# Minibinder swaps against stringent starvation protein B

The target was stringent starvation protein B from Arcobacteraceae.

Target sequence: MTQNITENIEFQELIQNHCKEQIDFFISKGIDFSVIANISNITFNPDLPNDLKDNLSKFSLFTLAGYTFQSAHIKDESLYFEAGFGKDNFGSLVEIPFNSIFQIIKNDNIVFINISATLENSNKNPKNKSMNAFKNNPKNSKFN

Starting binder sequence: MEQTPLEQYLELFARQLKQHMRRANRPITEEEVRQAVEKMREVLEADPELMWAVLSNPKIRPN

Modelled complex:
């Protein structure tokens, strides 16, 4: 019985690279777009107030237009942009890993769909904790 | 015939999957496509919030 192609790691990497290429193209050409992304792995800087963050949908729509689009850029395997949240337009720099982007939308067209964004490899992944420990290596904490 | 919004979405997913594989010069069979579509259906049916977001949000213009 053949493995479902959506479970194939090579396929997942191909789809993630296509996501990155599509977004890079839109940014490079000045084309506004939206994404639907799984918030489980999204980073906000500054962090959102807990009440606001806890009220976000598991899969949230982010529209990149105007100031938000002008701030948009790709770094490593993530999309970065500045966006406002809530009625007070609380500003935050958003980081969305490409693996967390479920859809890319241009106008009324869904131009990209990534089933991998629904996977539950959440921030509880031991690899994520190891990466954080690696970044915060006590040997590198010279000031503290 | 009339398709539900979910069936329309799944057909779009199938089309895009074929496009991704064609772009990569990687052959994909109709059976593989059918299995991928069934997986997407399972994911959406198991997560009503995601299904609502998908079926409601694709046409929302950004503000």
């Amino acid at each position: 019985m053949t493995q479902n192609i959506t479970e194939n790691i090579e396929f997942q990497e191909l789809i993630q690279n296509h996501c990155k290429e599509q977004i890079d193209f839109f940014i490079s050409k000045g084309i506004d777009f939206s994404v639907i992304a799984n918030i489980s792995n999204i980073t906000f800087n500054p962090d959102l107030p807990n009440d606001l963050k806890d009220n976000l949908s598991k899969f949230s729509l982010f529209t990149l237009a105007g100031y938000t689009f002008q701030s948009a850029h790709i770094k490593d395997e993530s999309l970065y942009f500045e966006a406002g949240f809530g009625k007070d337009n609380f500003g935050s720099l958003v980081e969305i890993p490409f693996n967390s982007i479920f859809q890319i939308i241009k106008n009324d067209n869904i131009v990209f769909i990534n089933i991998s964004a629904t996977l539950e490899n959440s921030n509880k992944n031991p690899k994520n904790k190891s990466m954080n420990a690696f970044k915060n290596n006590p040997k590198n904490s010279k000031f503290n | 015939m009339e398709q539900t919004p979910l069936e329309q979405y799944l057909e779009l997913f199938a089309r895009q999957l074929k496009q991704h594989m064609r772009r990569a010069n990687r052959p994909i069979t109709e059976e593989e496509v059918r299995q991928a579509v069934e997986k997407m259906r399972e994911v959406l049916e198991a997560d009503p919030e995601l299904m609502w977001a998908v079926l409601s949000n694709p046409k929302i213009r950004p503000n």

All structures and binding outcomes described here were predicted by computation, and none was measured.

## F13→I and R23→H

Swapping F13→I and R23→H together in helix 1 gave a poorer predicted binder than the parent, here the starting sequence. I13 still lay against target I113 and I115, as the larger phenylalanine had. H23 kept neither the arginine's contact with target H18 nor its salt bridge to E21. Binder Y9, K39 and V43 also lost their respective contacts with target F102, I115 and T118. This design alone could not assign the cost to either swap.

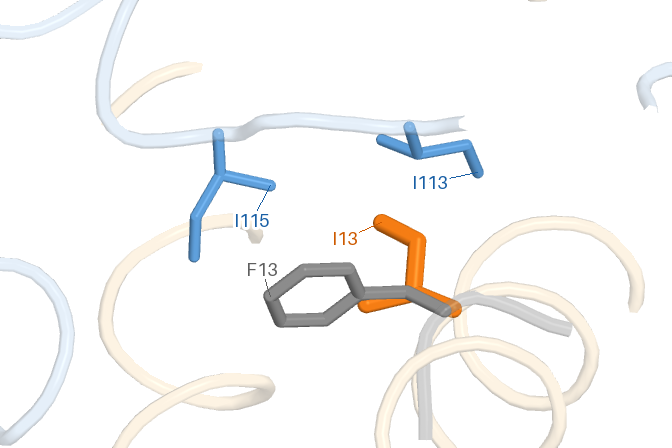
F13→I beside target I113 and I115, with the old side chain in gray, the new one in orange and target residues in blue. These views use one predicted model apiece and draw its polar contacts as dashes; the text counts only contacts that most of the models share.

## R23→K

With R23→K alone in helix 1, computed binding stayed about level, and the parent was retained. Lysine preserved the positive charge but found no lasting partner, whereas arginine had reached target H18 and E21. The salt bridge to E21 therefore seemed to contribute little, as is common for charge pairs exposed to water.

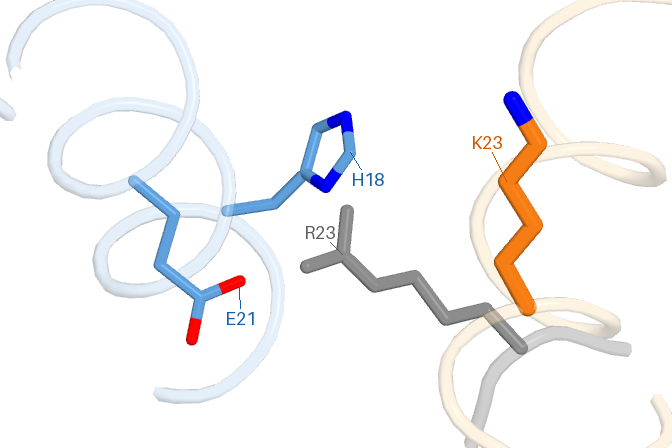
R23→K with target H18 and E21.

## V54→A

The helix 3 swap V54→A made a better predicted binder, which became the parent. Alanine rested against target F102 just as valine had, while binder Y9 lost its contact with that ring. The contacts did not explain the gain. Alanine may have fitted a tight space more easily, or its greater preference for helices may have helped.

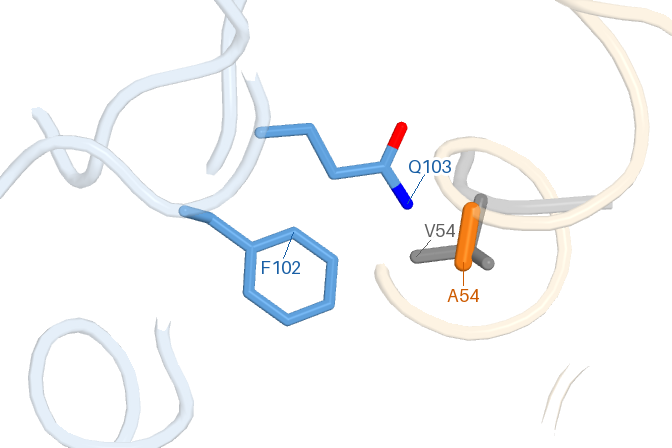
V54→A next to target F102 and Q103.

## Y9→A and H20→R

When Y9→A and H20→R were combined in helix 1, computed binding went down sharply. Tyrosine had hydrogen-bonded to target Q103 and covered I110 and I113, but alanine only grazed I113. R20 stayed against target H18 and F112 and bonded to the V111 backbone, giving up the histidine's contact with I15 and its hydrogen bond to H18. Binder Q16 also lost its packing against target F112 and I113. Removing a large aromatic side chain from a hydrophobic patch was a plausible cost, though it was not separated from the arginine's effect.

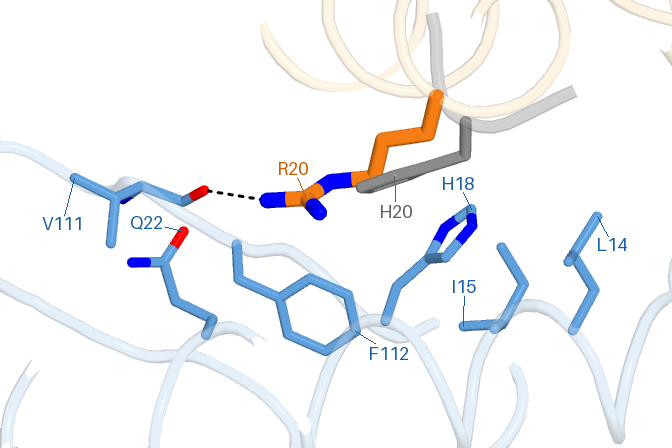
H20→R among target L14, I15, H18, Q22, V111 and F112.

## R23→Q

R23→Q, in helix 1, made no appreciable difference to predicted binding and was not kept. The neutral glutamine brushed target H18 and could not replace the salt bridge to E21. Nearby contacts shifted, with binder Q16 leaning on target V111 in place of F112 and I113. Like the lysine design, this suggested that the charge pair was dispensable.

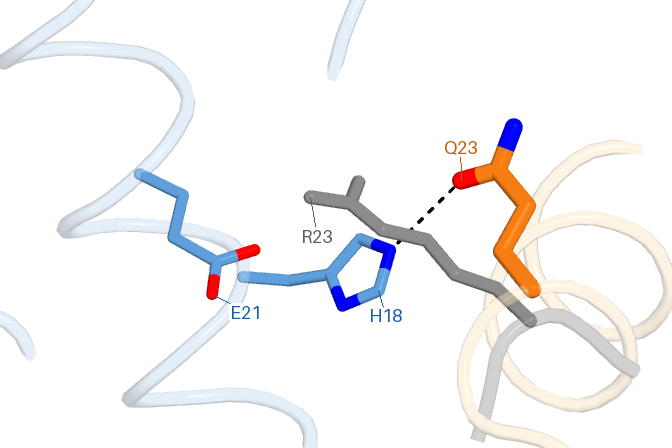
R23→Q alongside target H18 and E21.

## R26→K and A53→M

This design paired R26→K, in the loop after helix 1, with A53→M in helix 3, and computed binding went up. Both swaps were carried forward. Lysine gave up the arginine's salt bridge to target E10 and made only glancing contact with L14. Methionine settled against target I36 and F59, which alanine had scarcely reached, and binder P58 gained a contact with target D108. A longer nonpolar side chain looked well suited to those strand residues, but the pair did not show which swap mattered.

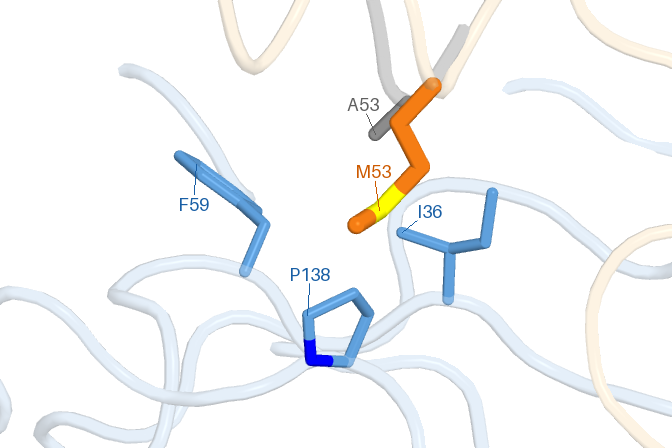
A53→M with target I36, F59 and P138.

## H20→R and V43→L

H20→R in helix 1 and V43→L in helix 2 produced a poorer predicted binder than the parent. Arginine again exchanged the contact with target I15 and the hydrogen bond to H18 for a bond to the V111 backbone. Leucine met target I115, whereas valine had met T118, and binder M53 came away from target F59. Both designs containing R20 had lost ground, which cast suspicion on a long, charged side chain at this largely nonpolar site, although neither tested it alone.

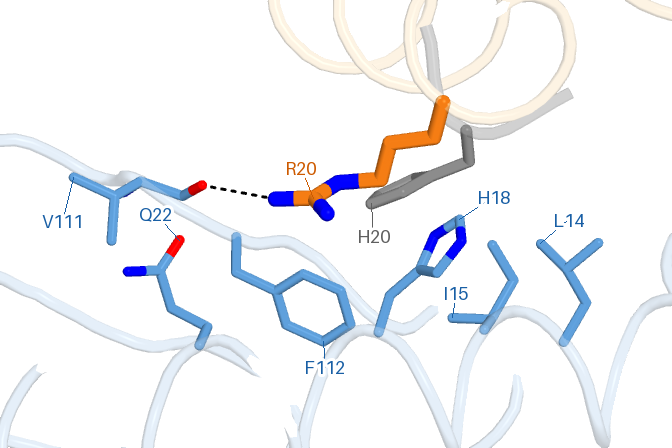
H20→R shown with target L14, I15, H18, Q22, V111 and F112.

## D47→L and E49→T

After the swaps D47→L, in the loop before helix 3, and E49→T, within that helix, computed binding fell. D47 had formed a salt bridge with target K58, and E49 a hydrogen bond with S57. Leucine lay against target F59 instead, while threonine had no consistent partner. Helix 3 also engaged differently: binder M51 and L55 gained contacts, but L50 left target F59 and F102, and binder M53 left target I36. The new hydrophobic contacts apparently did not make up for the arrangement they replaced.

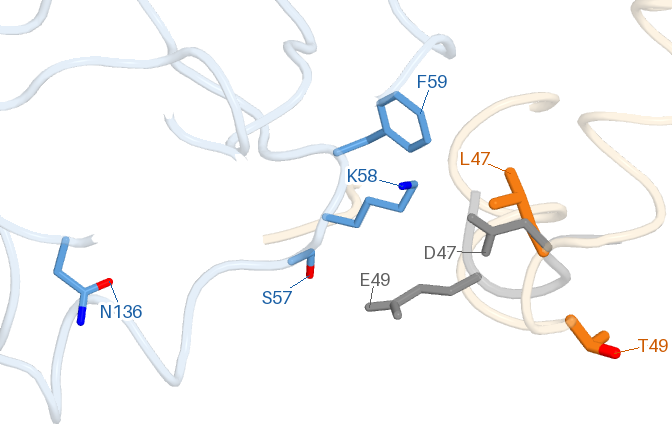
D47→L and E49→T near target S57, K58, F59 and N136.

## Q16→V and H20→T

The helix 1 pair Q16→V and H20→T was about as good a predicted binder as the parent, which stayed in place. Valine maintained contact with target F112 and I113 but could not make the glutamine's hydrogen bonds to the I110 and I113 backbone. Threonine reached only target H18, where histidine had also touched I15 and F112. New contacts from binder M21 and K26 to target L14, and from binder E32 to target I5, may have offset these losses.

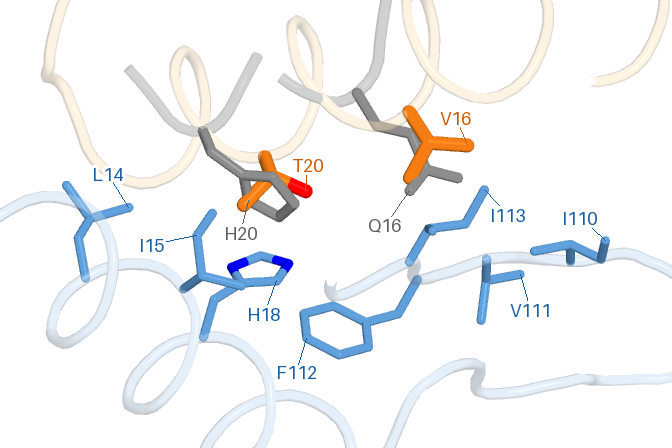
Q16→V and H20→T with target L14, I15, H18 and I110 through I113.

## M53→A

Reverting helix 3 with M53→A left computed binding essentially unchanged, and the parent kept its methionine. Alanine only skimmed target I36 and Q103, in place of firmer packing against I36 and F59. That packing thus seemed less valuable than it had looked. By inference, R26→K may have supplied more of the earlier gain, even though it removed a salt bridge.

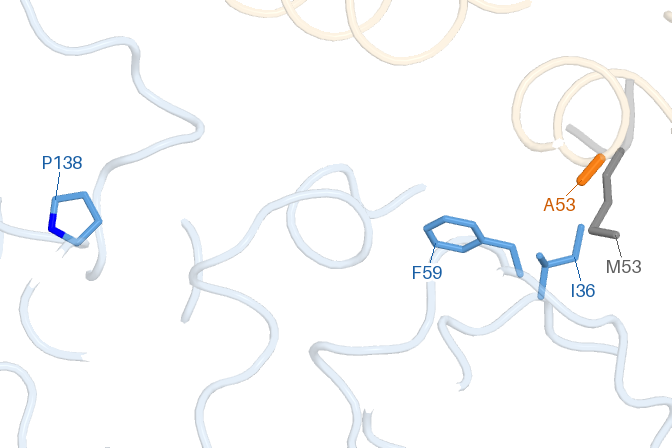
M53→A beside target I36, F59 and P138.

## E49→Y and P58→V

E49→Y in helix 3 and P58→V in the C-terminal loop together made neither a better nor a poorer predicted binder, and were set aside. Tyrosine rested against target S57 instead of hydrogen-bonding to it. Valine lost the proline's contacts with target I105 and D108 and lightly touched I110. Neither original side chain appeared essential, unless opposing effects had cancelled.

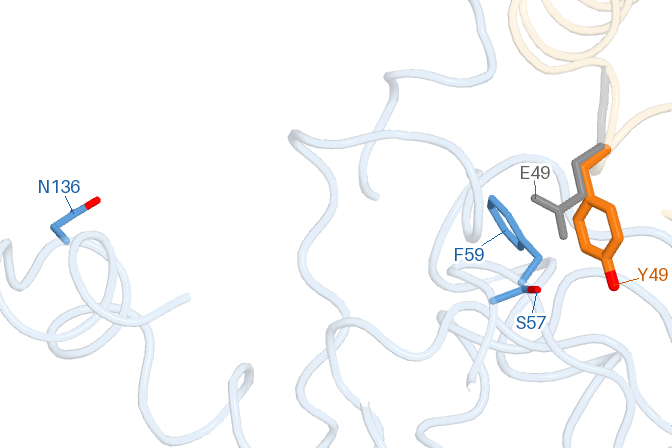
E49→Y near target S57, F59 and N136.

## N57→H and P58→G

With the adjacent loop swaps N57→H and P58→G, computed binding rose, and this design became the parent. Asparagine had made only faint contact with target D108. Histidine lay against I36 and L61, and its backbone hydrogen-bonded to target Q103. Glycine replaced the proline's packing with light touches on target I105 and D108 through I110. Binder Y9 regained target F102, although the salt bridge from binder D47 to target K58 disappeared. Glycine's flexibility may have let the histidine ring reach the target's strands, but neither swap was tried alone.

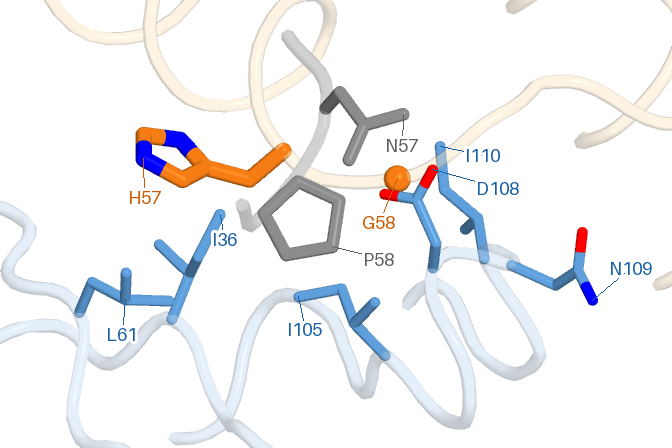
N57→H and P58→G among target I36, L61, I105, D108, N109 and I110.

## R23→L and M40→S

Combining R23→L in helix 1 with M40→S in helix 2 lowered computed binding. Leucine lost the salt bridge to target E21 and hardly reached H18. Serine remained against target I115 but, unlike methionine, did not extend to F102. Binder Y9 also lost its contact with F102 and its hydrogen bond to target Q103. Because position 23 had tolerated lysine and glutamine, the small polar residue at 40 was the likelier cause, though a cost from leucine could not be excluded.

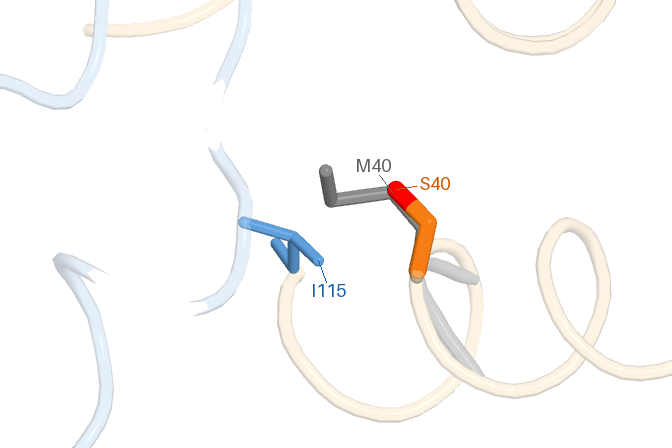
M40→S beside target I115, with the old binder laid onto the new pose.

## H20→L and K59→R

For H20→L in helix 1 with K59→R in the C-terminal loop, predicted binding held steady, and the parent was unchanged. Leucine contacted target L14, I15 and H18, but lost F112 and the hydrogen bond to H18. Arginine preserved the backbone-to-backbone hydrogen bonds with target D108 and I110 and added a salt bridge to D108. Position 20 appeared to accept a nonpolar side chain, although the new charge pair could have masked a cost.

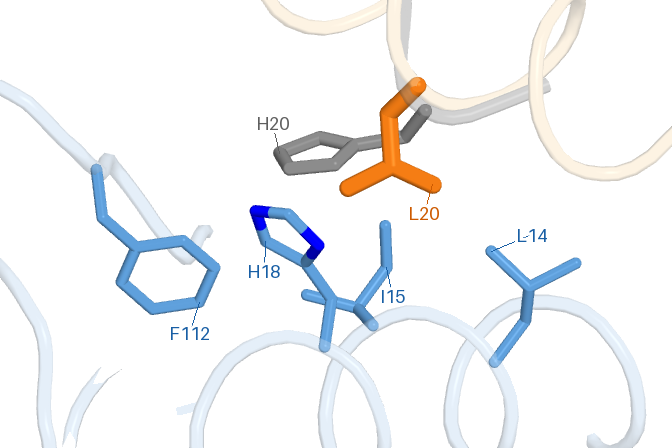
H20→L with target L14, I15, H18 and F112.

## L50→R and K59→Y

The design carrying L50→R in helix 3 and K59→Y in the C-terminal loop was a far poorer predicted binder. Leucine had sat against the aromatic rings of target F59 and F102. Arginine kept F59 and bonded to the backbone of target T118, but it left F102 and brought a positive charge close to target K58. Tyrosine retained the backbone bond to target D108 and lost the one to I110. Binder Y9 and M40 also came away from F102. Charge repulsion and disrupted packing around that ring offered a likely explanation, and the looser backbone pairing may have contributed.

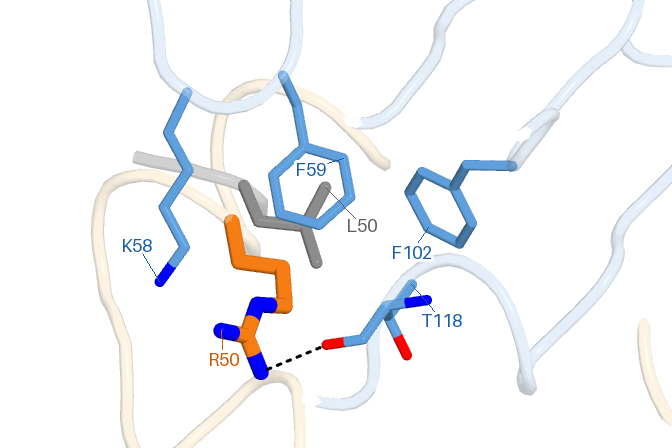
L50→R among target K58, F59, F102 and T118.

## A24→R and A54→S

A24→R in helix 1 and A54→S in helix 3 sent computed binding down. Arginine traded the alanine's contact with target L14 for a salt bridge to E21. Serine kept the backbone hydrogen bond to target Q103 but no longer rested on F102. Binder Q16 and H20 both lost contact with target F112. Each swap put a polar group where a methyl group had met a hydrophobic residue, so either could have been responsible.

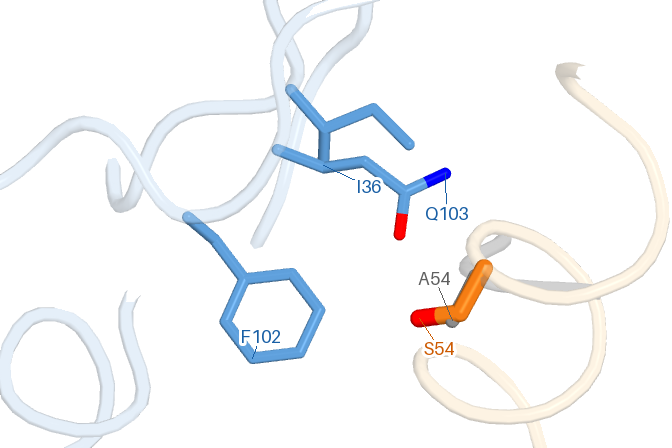
A54→S next to target I36, F102 and Q103.

## Y9→F

Y9→F in helix 1 roughly matched the parent in predicted binding and was not adopted. Without the hydroxyl, the hydrogen bond to target Q103 was gone. The ring also left F102 but still covered I110 and I113, while binder L50 gained target T118 and binder M53 regained target F59. Set beside the design containing Y9→A, this suggested that the ring mattered more than its hydrogen bond.

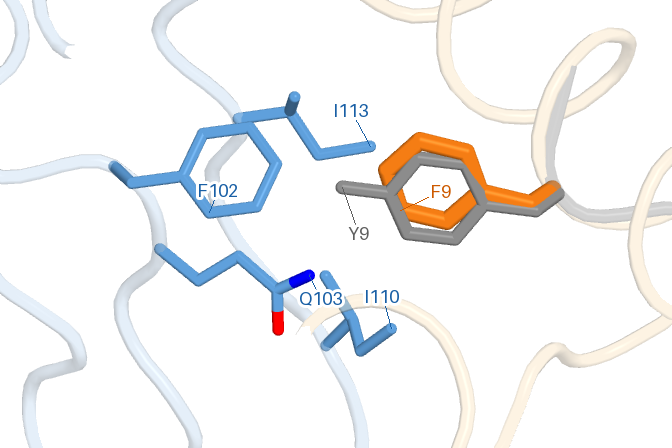
Y9→F with target F102, Q103, I110 and I113.

## R26→K, A53→M, V54→A, N57→H and P58→G together

The best design overall carried these five swaps and was a far better predicted binder than the starting sequence. Its interface was modelled with confidence.

Final binder sequence: MEQTPLEQYLELFARQLKQHMRRANKPITEEEVRQAVEKMREVLEADPELMWMALSHGKIRPN

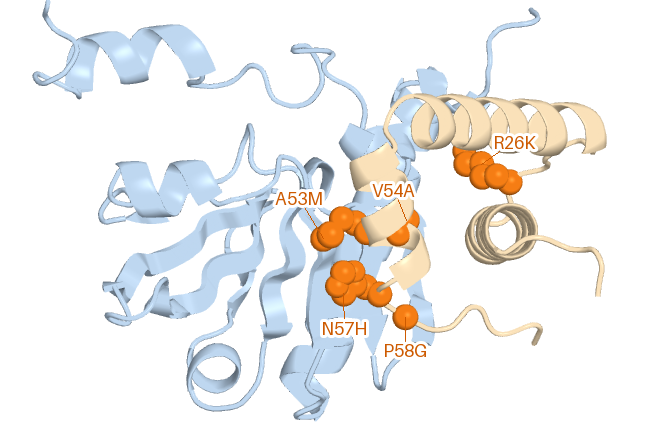
The whole final complex, with the target in pale blue, the binder in pale orange and the side chains that differ from the start as orange spheres.

The predictions favored broad nonpolar coverage of target F102, I110, I113 and I115. Binder Y9, L12, F13, M40, L50 and A54 supplied it, and the comparisons pointed to an aromatic ring at 9, sizeable hydrophobic side chains at 40 and 50, and a small one at 54. Alanine at 54 was the only gain traced to a single swap. Further along helix 1, binder L17, H20, M21 and A24 covered target F11, L14, I15 and H18, with threonine or leucine tolerated at 20 in paired swaps.

In the binder's C-terminal loop, the predictions favored histidine at 57 together with glycine at 58, while the backbone of residue 59 paired with target D108 and I110. Side-chain polar contacts seemed less important: designs gave up the salt bridges from binder positions 23 and 26, or the hydrogen bonds from 9 and 16, without a net fall in computed binding.

The changes to avoid were all inferred from paired swaps. They included alanine at binder position 9, isoleucine at 13 with histidine at 23, and replacing D47 and E49 with leucine and threonine. Most consistently, the predictions disfavored designs that put arginine at 20, 24 or 50, or serine at 40 or 54, where the binder met the target's hydrophobic side chains.